User: What is the target?

Reply: It is 2-oxo-4-hydroxy-4-carboxy-5-ureidoimidazoline decarboxylase from Sporolactobacillus laevolacticus, an enzyme of uric acid breakdown. The site is mostly helical, with an adjoining loop.

User: Here is the target sequence: MKLETLNAAATEKFVQLLDGIFEHSPWIVAETAKLKPFSSVDELFGAMESVVTSATHEQKATLINAHPRLGSAGKMTKNSTGEQQGAGLRNLEEEEAAAFSELNAEYEKTFDFPFIMAVRGKTKSEIYAVMKTRLSNAKKDEFETAIEEILQIAHFRLDDLLQAGDK

The starting binder is this nanobody: QVQLVESGGGLVQPGGSLRLSCVASGFTFSKYTMNWFRQAPGKEREFVAGVTSRGGLKYYADSVKGRFTVSRDDAKNTVYLQMNSLKPEDTGVYYCKRDPTSGEGELWGQGTQVTVSS

Co-folded model of the target and the binder:
Amino acid sequence: MKLETLNAAATEKFVQLLDGIFEHSPWIVAETAKLKPFSSVDELFGAMESVVTSATHEQKATLINAHPRLGSAGKMTKNSTGEQQGAGLRNLEEEEAAAFSELNAEYEKTFDFPFIMAVRGKTKSEIYAVMKTRLSNAKKDEFETAIEEILQIAHFRLDDLLQAGDK
Amino acid sequence: QVQLVESGGGLVQPGGSLRLSCVASGFTFSKYTMNWFRQAPGKEREFVAGVTSRGGLKYYADSVKGRFTVSRDDAKNTVYLQMNSLKPEDTGVYYCKRDPTSGEGELWGQGTQVTVSS
Repeated sequence: MKLETLNAAATEKFVQLLDGIFEHSPWIVAETAKLKPFSSVDELFGAMESVVTSATHEQKATLINAHPRLGSAGKMTKNSTGEQQGAGLRNLEEEEAAAFSELNAEYEKTFDFPFIMAVRGKTKSEIYAVMKTRLSNAKKDEFETAIEEILQIAHFRLDDLLQAGDK
Repeated sequence: QVQLVESGGGLVQPGGSLRLSCVASGFTFSKYTMNWFRQAPGKEREFVAGVTSRGGLKYYADSVKGRFTVSRDDAKNTVYLQMNSLKPEDTGVYYCKRDPTSGEGELWGQGTQVTVSS
């Protein structure tokens, strides 16, 4: 998709074209649409980042909780499915799936939100090791880390979307 | 030219120590998470250790935790792996990996051989 297509789109179409950049969170792209036009992909992403970072704690918490668990067999968006499949998380052996399930449960018990990580270019072992290490972090720090990971996921997705049409 | 060059491998007895280095060139090193992987003959590459950009988080495979330490020196564009209490099971080719970012794929070094044998 070309950046010019997004700039020319009315708000409703803009939101539709950017569906899936943020998990079940169309309000982010709706707010971003108010800042059109964008002169570059970096400027567009910067606007999205500003909308997220300026959001209330409650809005950020809702955004975090909209994400699927890593290594789960449950339903996911097309983007999340492709990303986890690329990291090998959709076809885990039984023992591996149990290990991820235990870590997800422990993480959520500790922090009261799901574990979020941009998994592109990472292996199952890397992801598992990061999960275990982050369990020792302070809750405040993990909340901010989750937001940073969501923004990284969105950045990867946006680049993919715009790379297919234009740069 | 974008590249990663590992060094410091060698032959060592069980219980010994080695320090691996990976020197990066051609990119802004401090922006990237850096990882170590290893590959034993006939096996797939497996994750060993990693350190996030600017050194904020260090993480390890269970098999090396407590024995290996990953670190980085952004001024020298270098990531290190200190390997202590080496076991025959640690034998393999050790690779440095730069994680992908927006618009860029992952990058691998050529590897350095580590052999732990009595």

How do they meet?

Reply: The binder's CDR3 reaches from the target's Arg120–Lys122 loop to the helix bearing His155 and Asp159. CDR1, CDR2 and framework residues cover the helix around the target's Glu126. Numbering is sequential along each chain, not an antibody scheme. Every structure and effect on binding here comes from a prediction model, not from measurement. Each variant is compared with the baseline, the best design so far.

User: What does T33D+S102P do to the binder?

Reply: It is predicted to be highly advantageous and becomes the baseline. In CDR3, Ser102 hydrogen-bonds to the target's His155 and Asp159, whereas Pro102 packs against Gln152, His155 and Phe156. A rigid, nonpolar ring plausibly suits that aromatic patch. Position 33 in CDR1 has no steady contact before or after, but the two changes cannot be separated here.

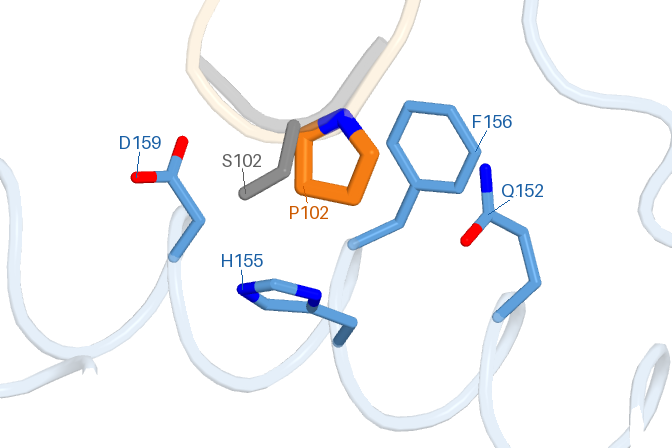
S102P beside the target's Gln152, His155, Phe156 and Asp159, with the old side chain gray, the new one orange and target residues blue. Throughout, dashed lines are the polar contacts of just the one model drawn; the text goes by what most predictions agree on, which may be fewer bonds.

User: What about K97Y+G103D?

Reply: The pair is far inferior by the score. The model cannot place this variant reliably, so only the old CDR3 contacts offer clues. Lys97 forms a salt bridge with the target's Glu126 and hydrogen-bonds to the Gly121 backbone, while Gly103 bonds through its backbone to Asp159. Tyrosine removes a complementary charge, and aspartate may repel Asp159.

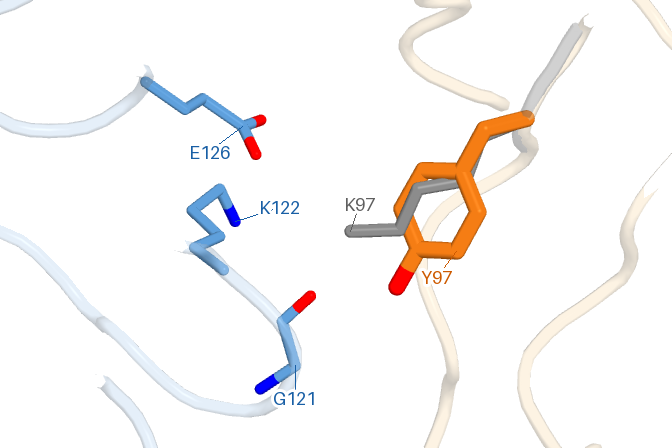
K97Y laid onto the baseline pose, near the target's Gly121, Lys122 and Glu126.

User: And P102S+G103S?

Reply: This is predicted to be severely damaging, with no dependable binding arrangement. It gives up the proline that rests on the target's Gln152, His155 and Phe156, and alters the glycine that bonds to Asp159. Either change could be responsible.

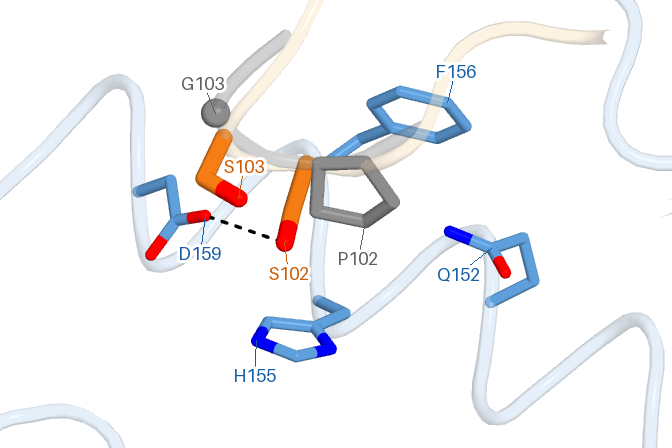
P102S+G103S with the target's Gln152, His155, Phe156 and Asp159.

User: How does K97D+D99Y fare?

Reply: By the score it is much inferior, and its position on the target is uncertain. Both baseline CDR3 salt bridges lose the charges they need: Lys97 to the target's Glu126, and Asp99 to Lys122. Asp97 would also set one acid against another, which probably adds to the cost.

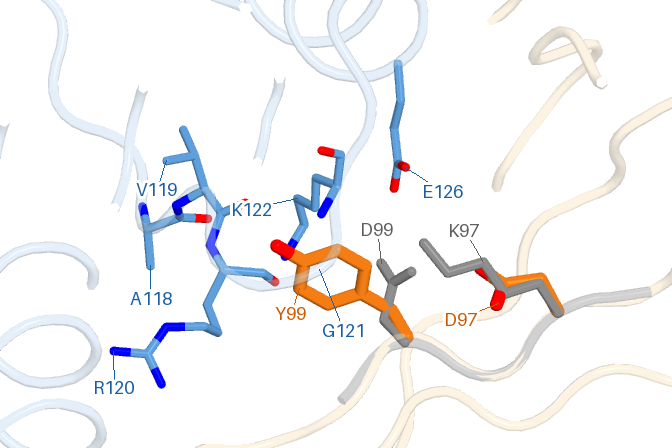
K97D+D99Y overlaid on the baseline pose, by the target's Gly121, Lys122 and Glu126.

User: What happens with T101Q?

Reply: It is predicted to be advantageous and is carried forward. In CDR3, Thr101 only grazes the target's Gln152 and Phe156, while Gln101 hydrogen-bonds to Gln152, presumably thanks to its longer reach. Elsewhere, the binder's Asp33 gains a salt bridge with Lys122, and Pro102 now rests against Asp159.

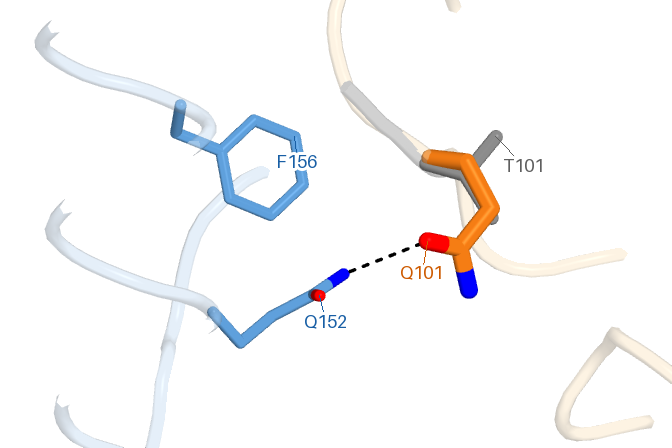
T101Q next to the target's Gln152 and Phe156.

User: What does D33G+P100Y do?

Reply: The prediction is that it is heavily damaging, and the binder sits differently. Glycine removes Asp33's salt bridge to the target's Lys122. In CDR3, Tyr100 lies against Gly121 just as proline does, so its larger ring finds no new partner. Lost charge pairing or a looser loop could explain the shift.

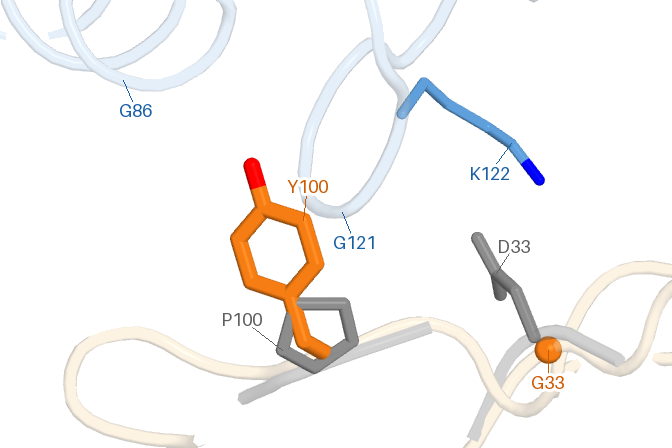
D33G+P100Y with the old binder laid onto the new pose, near the target's Gly86, Gly121 and Lys122.

User: And Q101T+G103S?

Reply: This variant is far inferior by the score. Thr101 merely brushes the target's Phe156, giving up the hydrogen bond to Gln152. Ser103 has no steady contact, so the backbone bond to Asp159 goes too. This stretch of CDR3 seems to lose its hold on the helix.

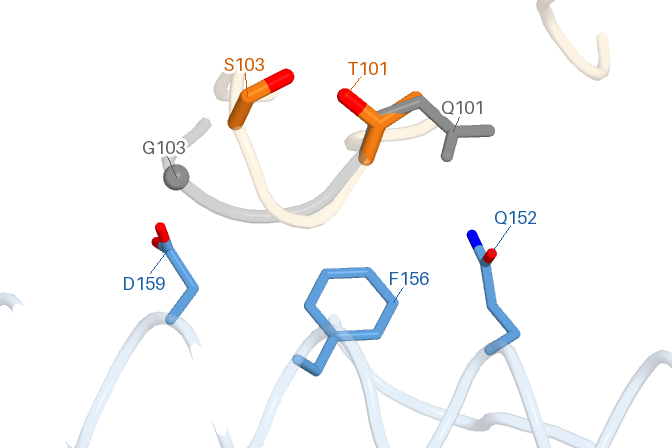
Q101T+G103S beside the target's Gln152, Phe156 and Asp159.

User: What about F29V+G103S?

Reply: It is superior by the score and becomes the baseline. Ser103 keeps the backbone bond to the target's Asp159 and adds side-chain hydrogen bonds to Asp159 and Gln163. The binder's Pro100 also picks up packing against Arg120. Unlike the earlier Ser103 variants, this one retains both Gln101 and Pro102, which may position the serine. Residue 29 in CDR1 has no steady contact either way, though an indirect contribution remains possible.

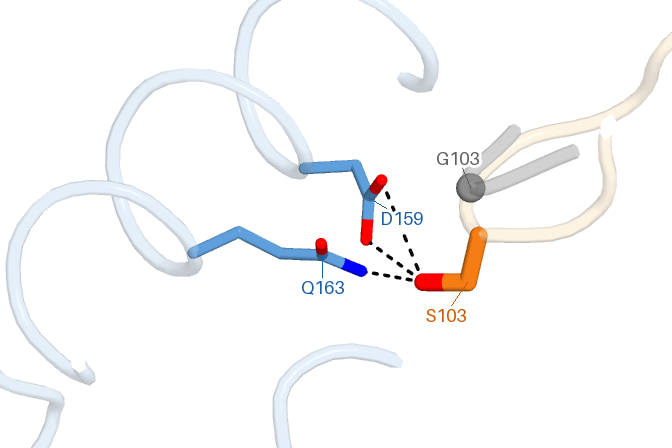
G103S with the target's Asp159 and Gln163.

User: How does Y59W+P100Q come out?

Reply: It is predicted to be very damaging, and no trustworthy placement emerges. In the baseline, Tyr59 of CDR2 lies on the target's Ala129 and Val130, and Pro100 on Arg120 and Gly121. Tryptophan may be too bulky against the helix, and glutamine may relax the CDR3 backbone.

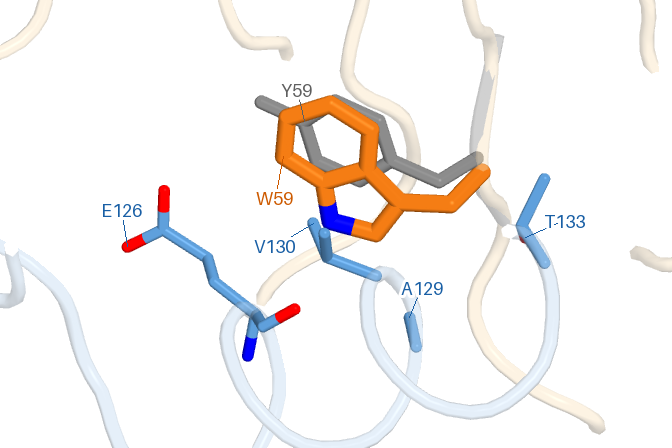
Y59W superimposed on the baseline pose, near the target's Glu126, Ala129, Val130 and Thr133.

User: And L57F+P102G?

Reply: The score puts it far below the baseline, with the binding arrangement unresolved. Leu57 in CDR2 packs against the target's Thr133 and Arg134, where an aromatic ring might fit poorly. Glycine removes the proline ring lying on His155, Phe156 and Asp159, and probably makes the loop more flexible.

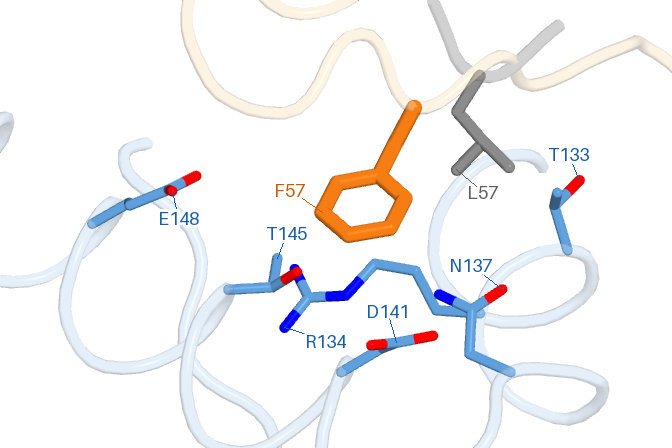
L57F near the target's Thr133, Arg134 and Asn137.

User: What does P100Q+E106R do?

Reply: It is predicted to be damaging. Gln100 packs against the target's Phe156, leaving proline's contacts with Arg120 and Gly121 behind. Position 106 in CDR3 hardly reaches Gly121 with either side chain. The lost loop packing is a plausible cause, although the charge reversal could matter too.

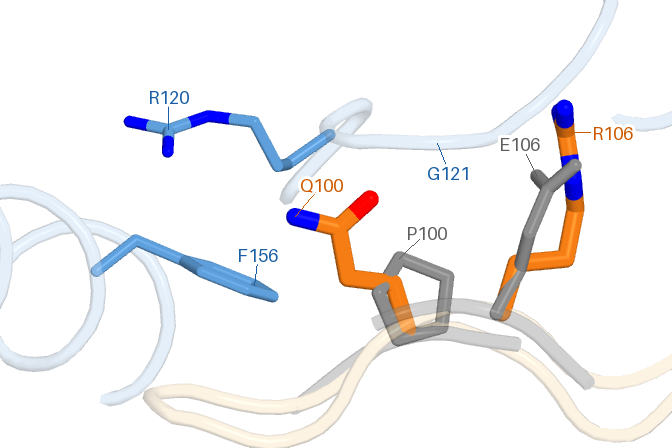
P100Q+E106R with the target's Arg120, Gly121 and Phe156.

User: What about R54I+L57D?

Reply: This CDR2 pair is greatly inferior by the score and cannot be placed with confidence. Arg54 lies against the target's Glu148, so isoleucine removes a positive charge beside an acid. Aspartate is shorter and more polar than Leu57, and probably cannot replace its packing on Thr133 and Arg134.

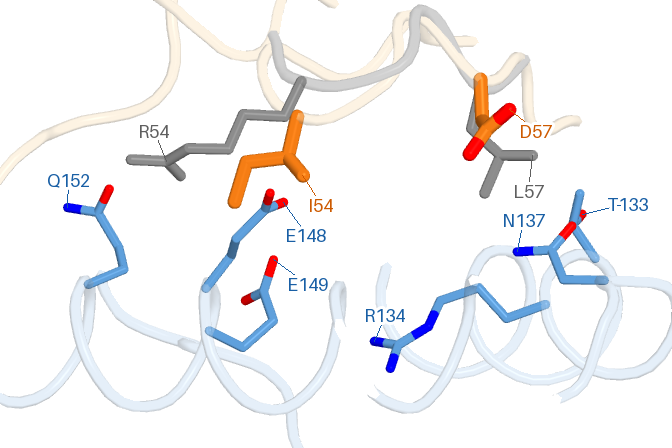
R54I+L57D laid onto the baseline pose, by the target's Thr133, Arg134 and Glu148.

User: How does D33R+S103G fare?

Reply: It is predicted to be strongly damaging, with no reliable model of the complex. Arginine would put a positive charge where Asp33 pairs with the target's Lys122. Glycine removes the hydroxyl that bonds to Asp159 and Gln163. Since earlier baselines manage with Gly103, the charge reversal is the likelier culprit.

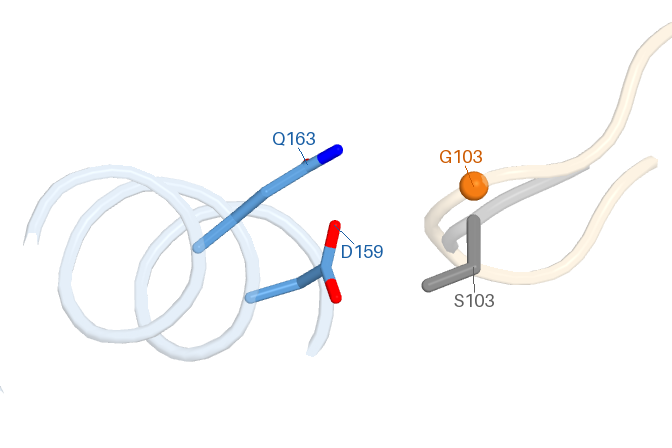
S103G beside the target's Asp159 and Gln163.

User: And D33E+N35F?

Reply: By the score this CDR1 variant is far inferior, and where it sits is unclear. Glutamate keeps the charge that pairs with the target's Lys122, but reaches farther. Phenylalanine cannot make Asn35's hydrogen bond to Glu126 and may crowd that acid. Whether Glu33 alone would be tolerated remains open.

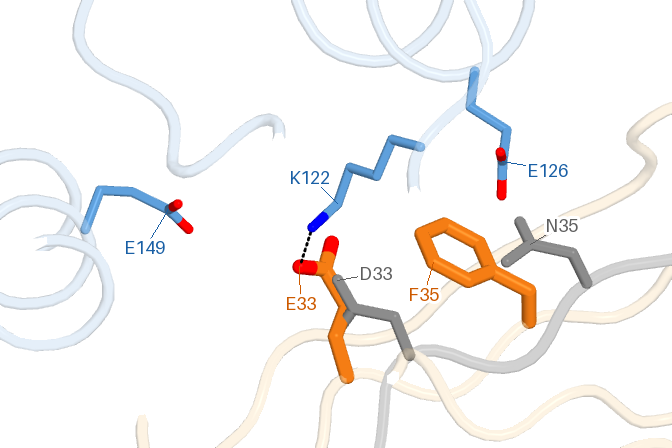
D33E+N35F with the target's Lys122, Glu126 and Glu149.

User: What does P102S do on its own?

Reply: It is predicted to be damaging. Serine only skims the target's His155, Phe156 and Asp159, against which proline packs. Its neighbors suffer too: Gln101 loses its bond to Gln152, and Ser103 its side-chain bond to Asp159. This suggests that proline both supplies a contact and holds the loop in shape.

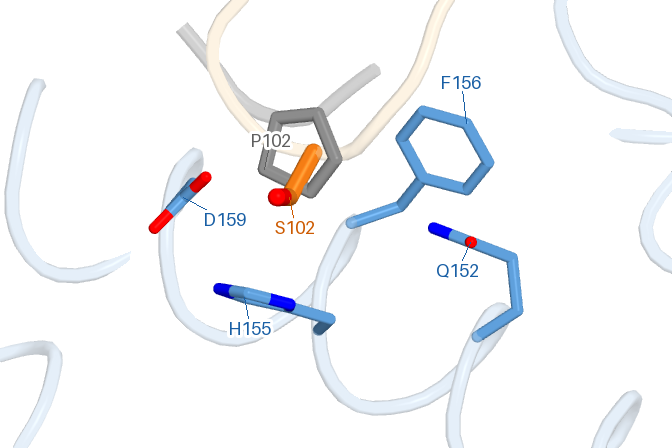
P102S near the target's Gln152, His155, Phe156 and Asp159.

User: What about L57S+D99Q?

Reply: It is far inferior by the score. Ser57 has no steady contact, abandoning the target's Thr133 and Arg134. Gln99 hydrogen-bonds to Glu126, relieving a close pairing of like charges, but trades the Lys122 salt bridge for simple packing. The binder's Asp33 also loses Lys122, Arg54 leaves Glu148, and Tyr59 exchanges Ala129 for Thr133. The new bond apparently cannot offset these losses.

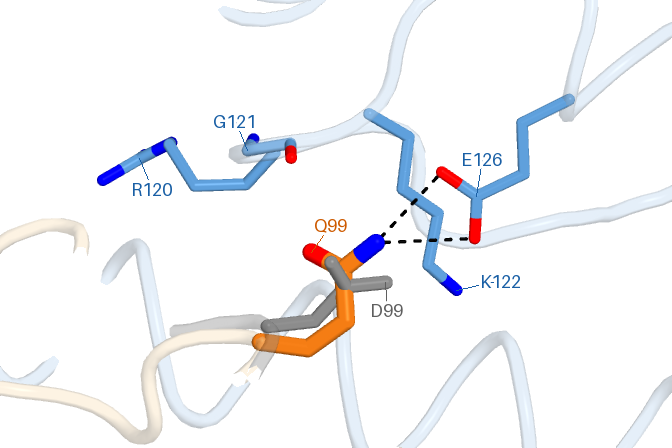
D99Q with the target's Arg120, Gly121, Lys122 and Glu126.

User: And Q101S?

Reply: This change is predicted to be damaging. Ser101 barely reaches the target's Phe156 and makes no bond to Gln152. The binder's Pro102 shifts from Asp159 toward Gln152, and Ser103 loses both its backbone and side-chain bonds to Asp159. Like threonine, serine seems too short to anchor this position.

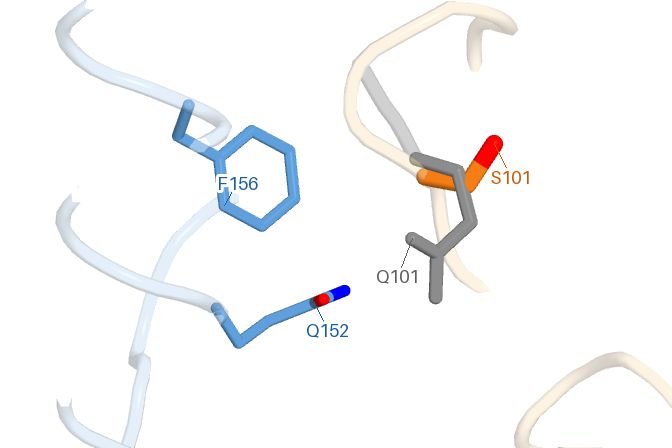
Q101S beside the target's Gln152 and Phe156.

User: Which design comes out best overall?

Reply: The one carrying F29V+T33D+T101Q+S102P+G103S. It is far superior to the start by the score, and its interface is predicted with confidence.

Its sequence is: QVQLVESGGGLVQPGGSLRLSCVASGFTVSKYDMNWFRQAPGKEREFVAGVTSRGGLKYYADSVKGRFTVSRDDAKNTVYLQMNSLKPEDTGVYYCKRDPQPSEGELWGQGTQVTVSS

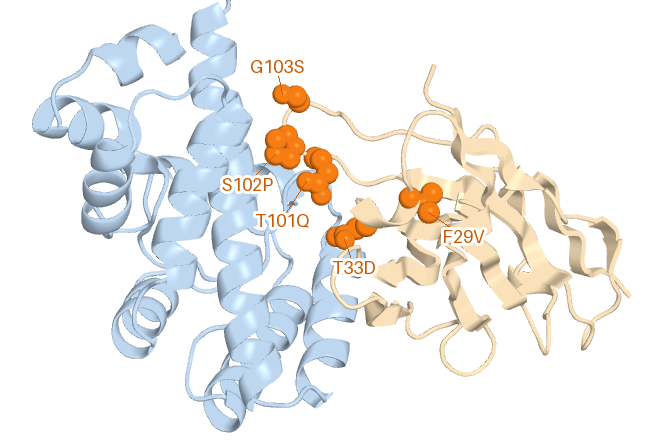
The final complex, with the target pale blue, the binder pale orange and side chains that differ from the start as orange spheres.

User: What does this target want from a binder?

Reply: The predictions favor a well-shaped CDR3 against the target's Gln152–Gln163 helix: a long amide at binder position 101, proline at 102 and a small hydroxyl at 103. Single changes support Gln101 and Pro102, while Ser103 appears to depend on both.

They also favor complementary charge and polarity, with the binder's Asp33 and Asp99 facing the target's Lys122, and its Lys97 and Asn35 facing Glu126. Packing comes from the binder's Pro100 on Arg120 and Gly121, Leu57 on Thr133 and Arg134, Tyr59 on Ala129 and Val130, and Arg54 on Glu148. Evidence for these comes only from paired changes. In the framework, Phe37 and Phe47 flank the target's Glu126 and Asp62 pairs with Lys132, but these are untested.

The predictions argue against shortening residue 101 or replacing Pro102. More tentatively, they argue against removing or reversing the paired charges, replacing Pro100, putting small polar residues at 57, or introducing larger aromatics at 35, 57 and 59.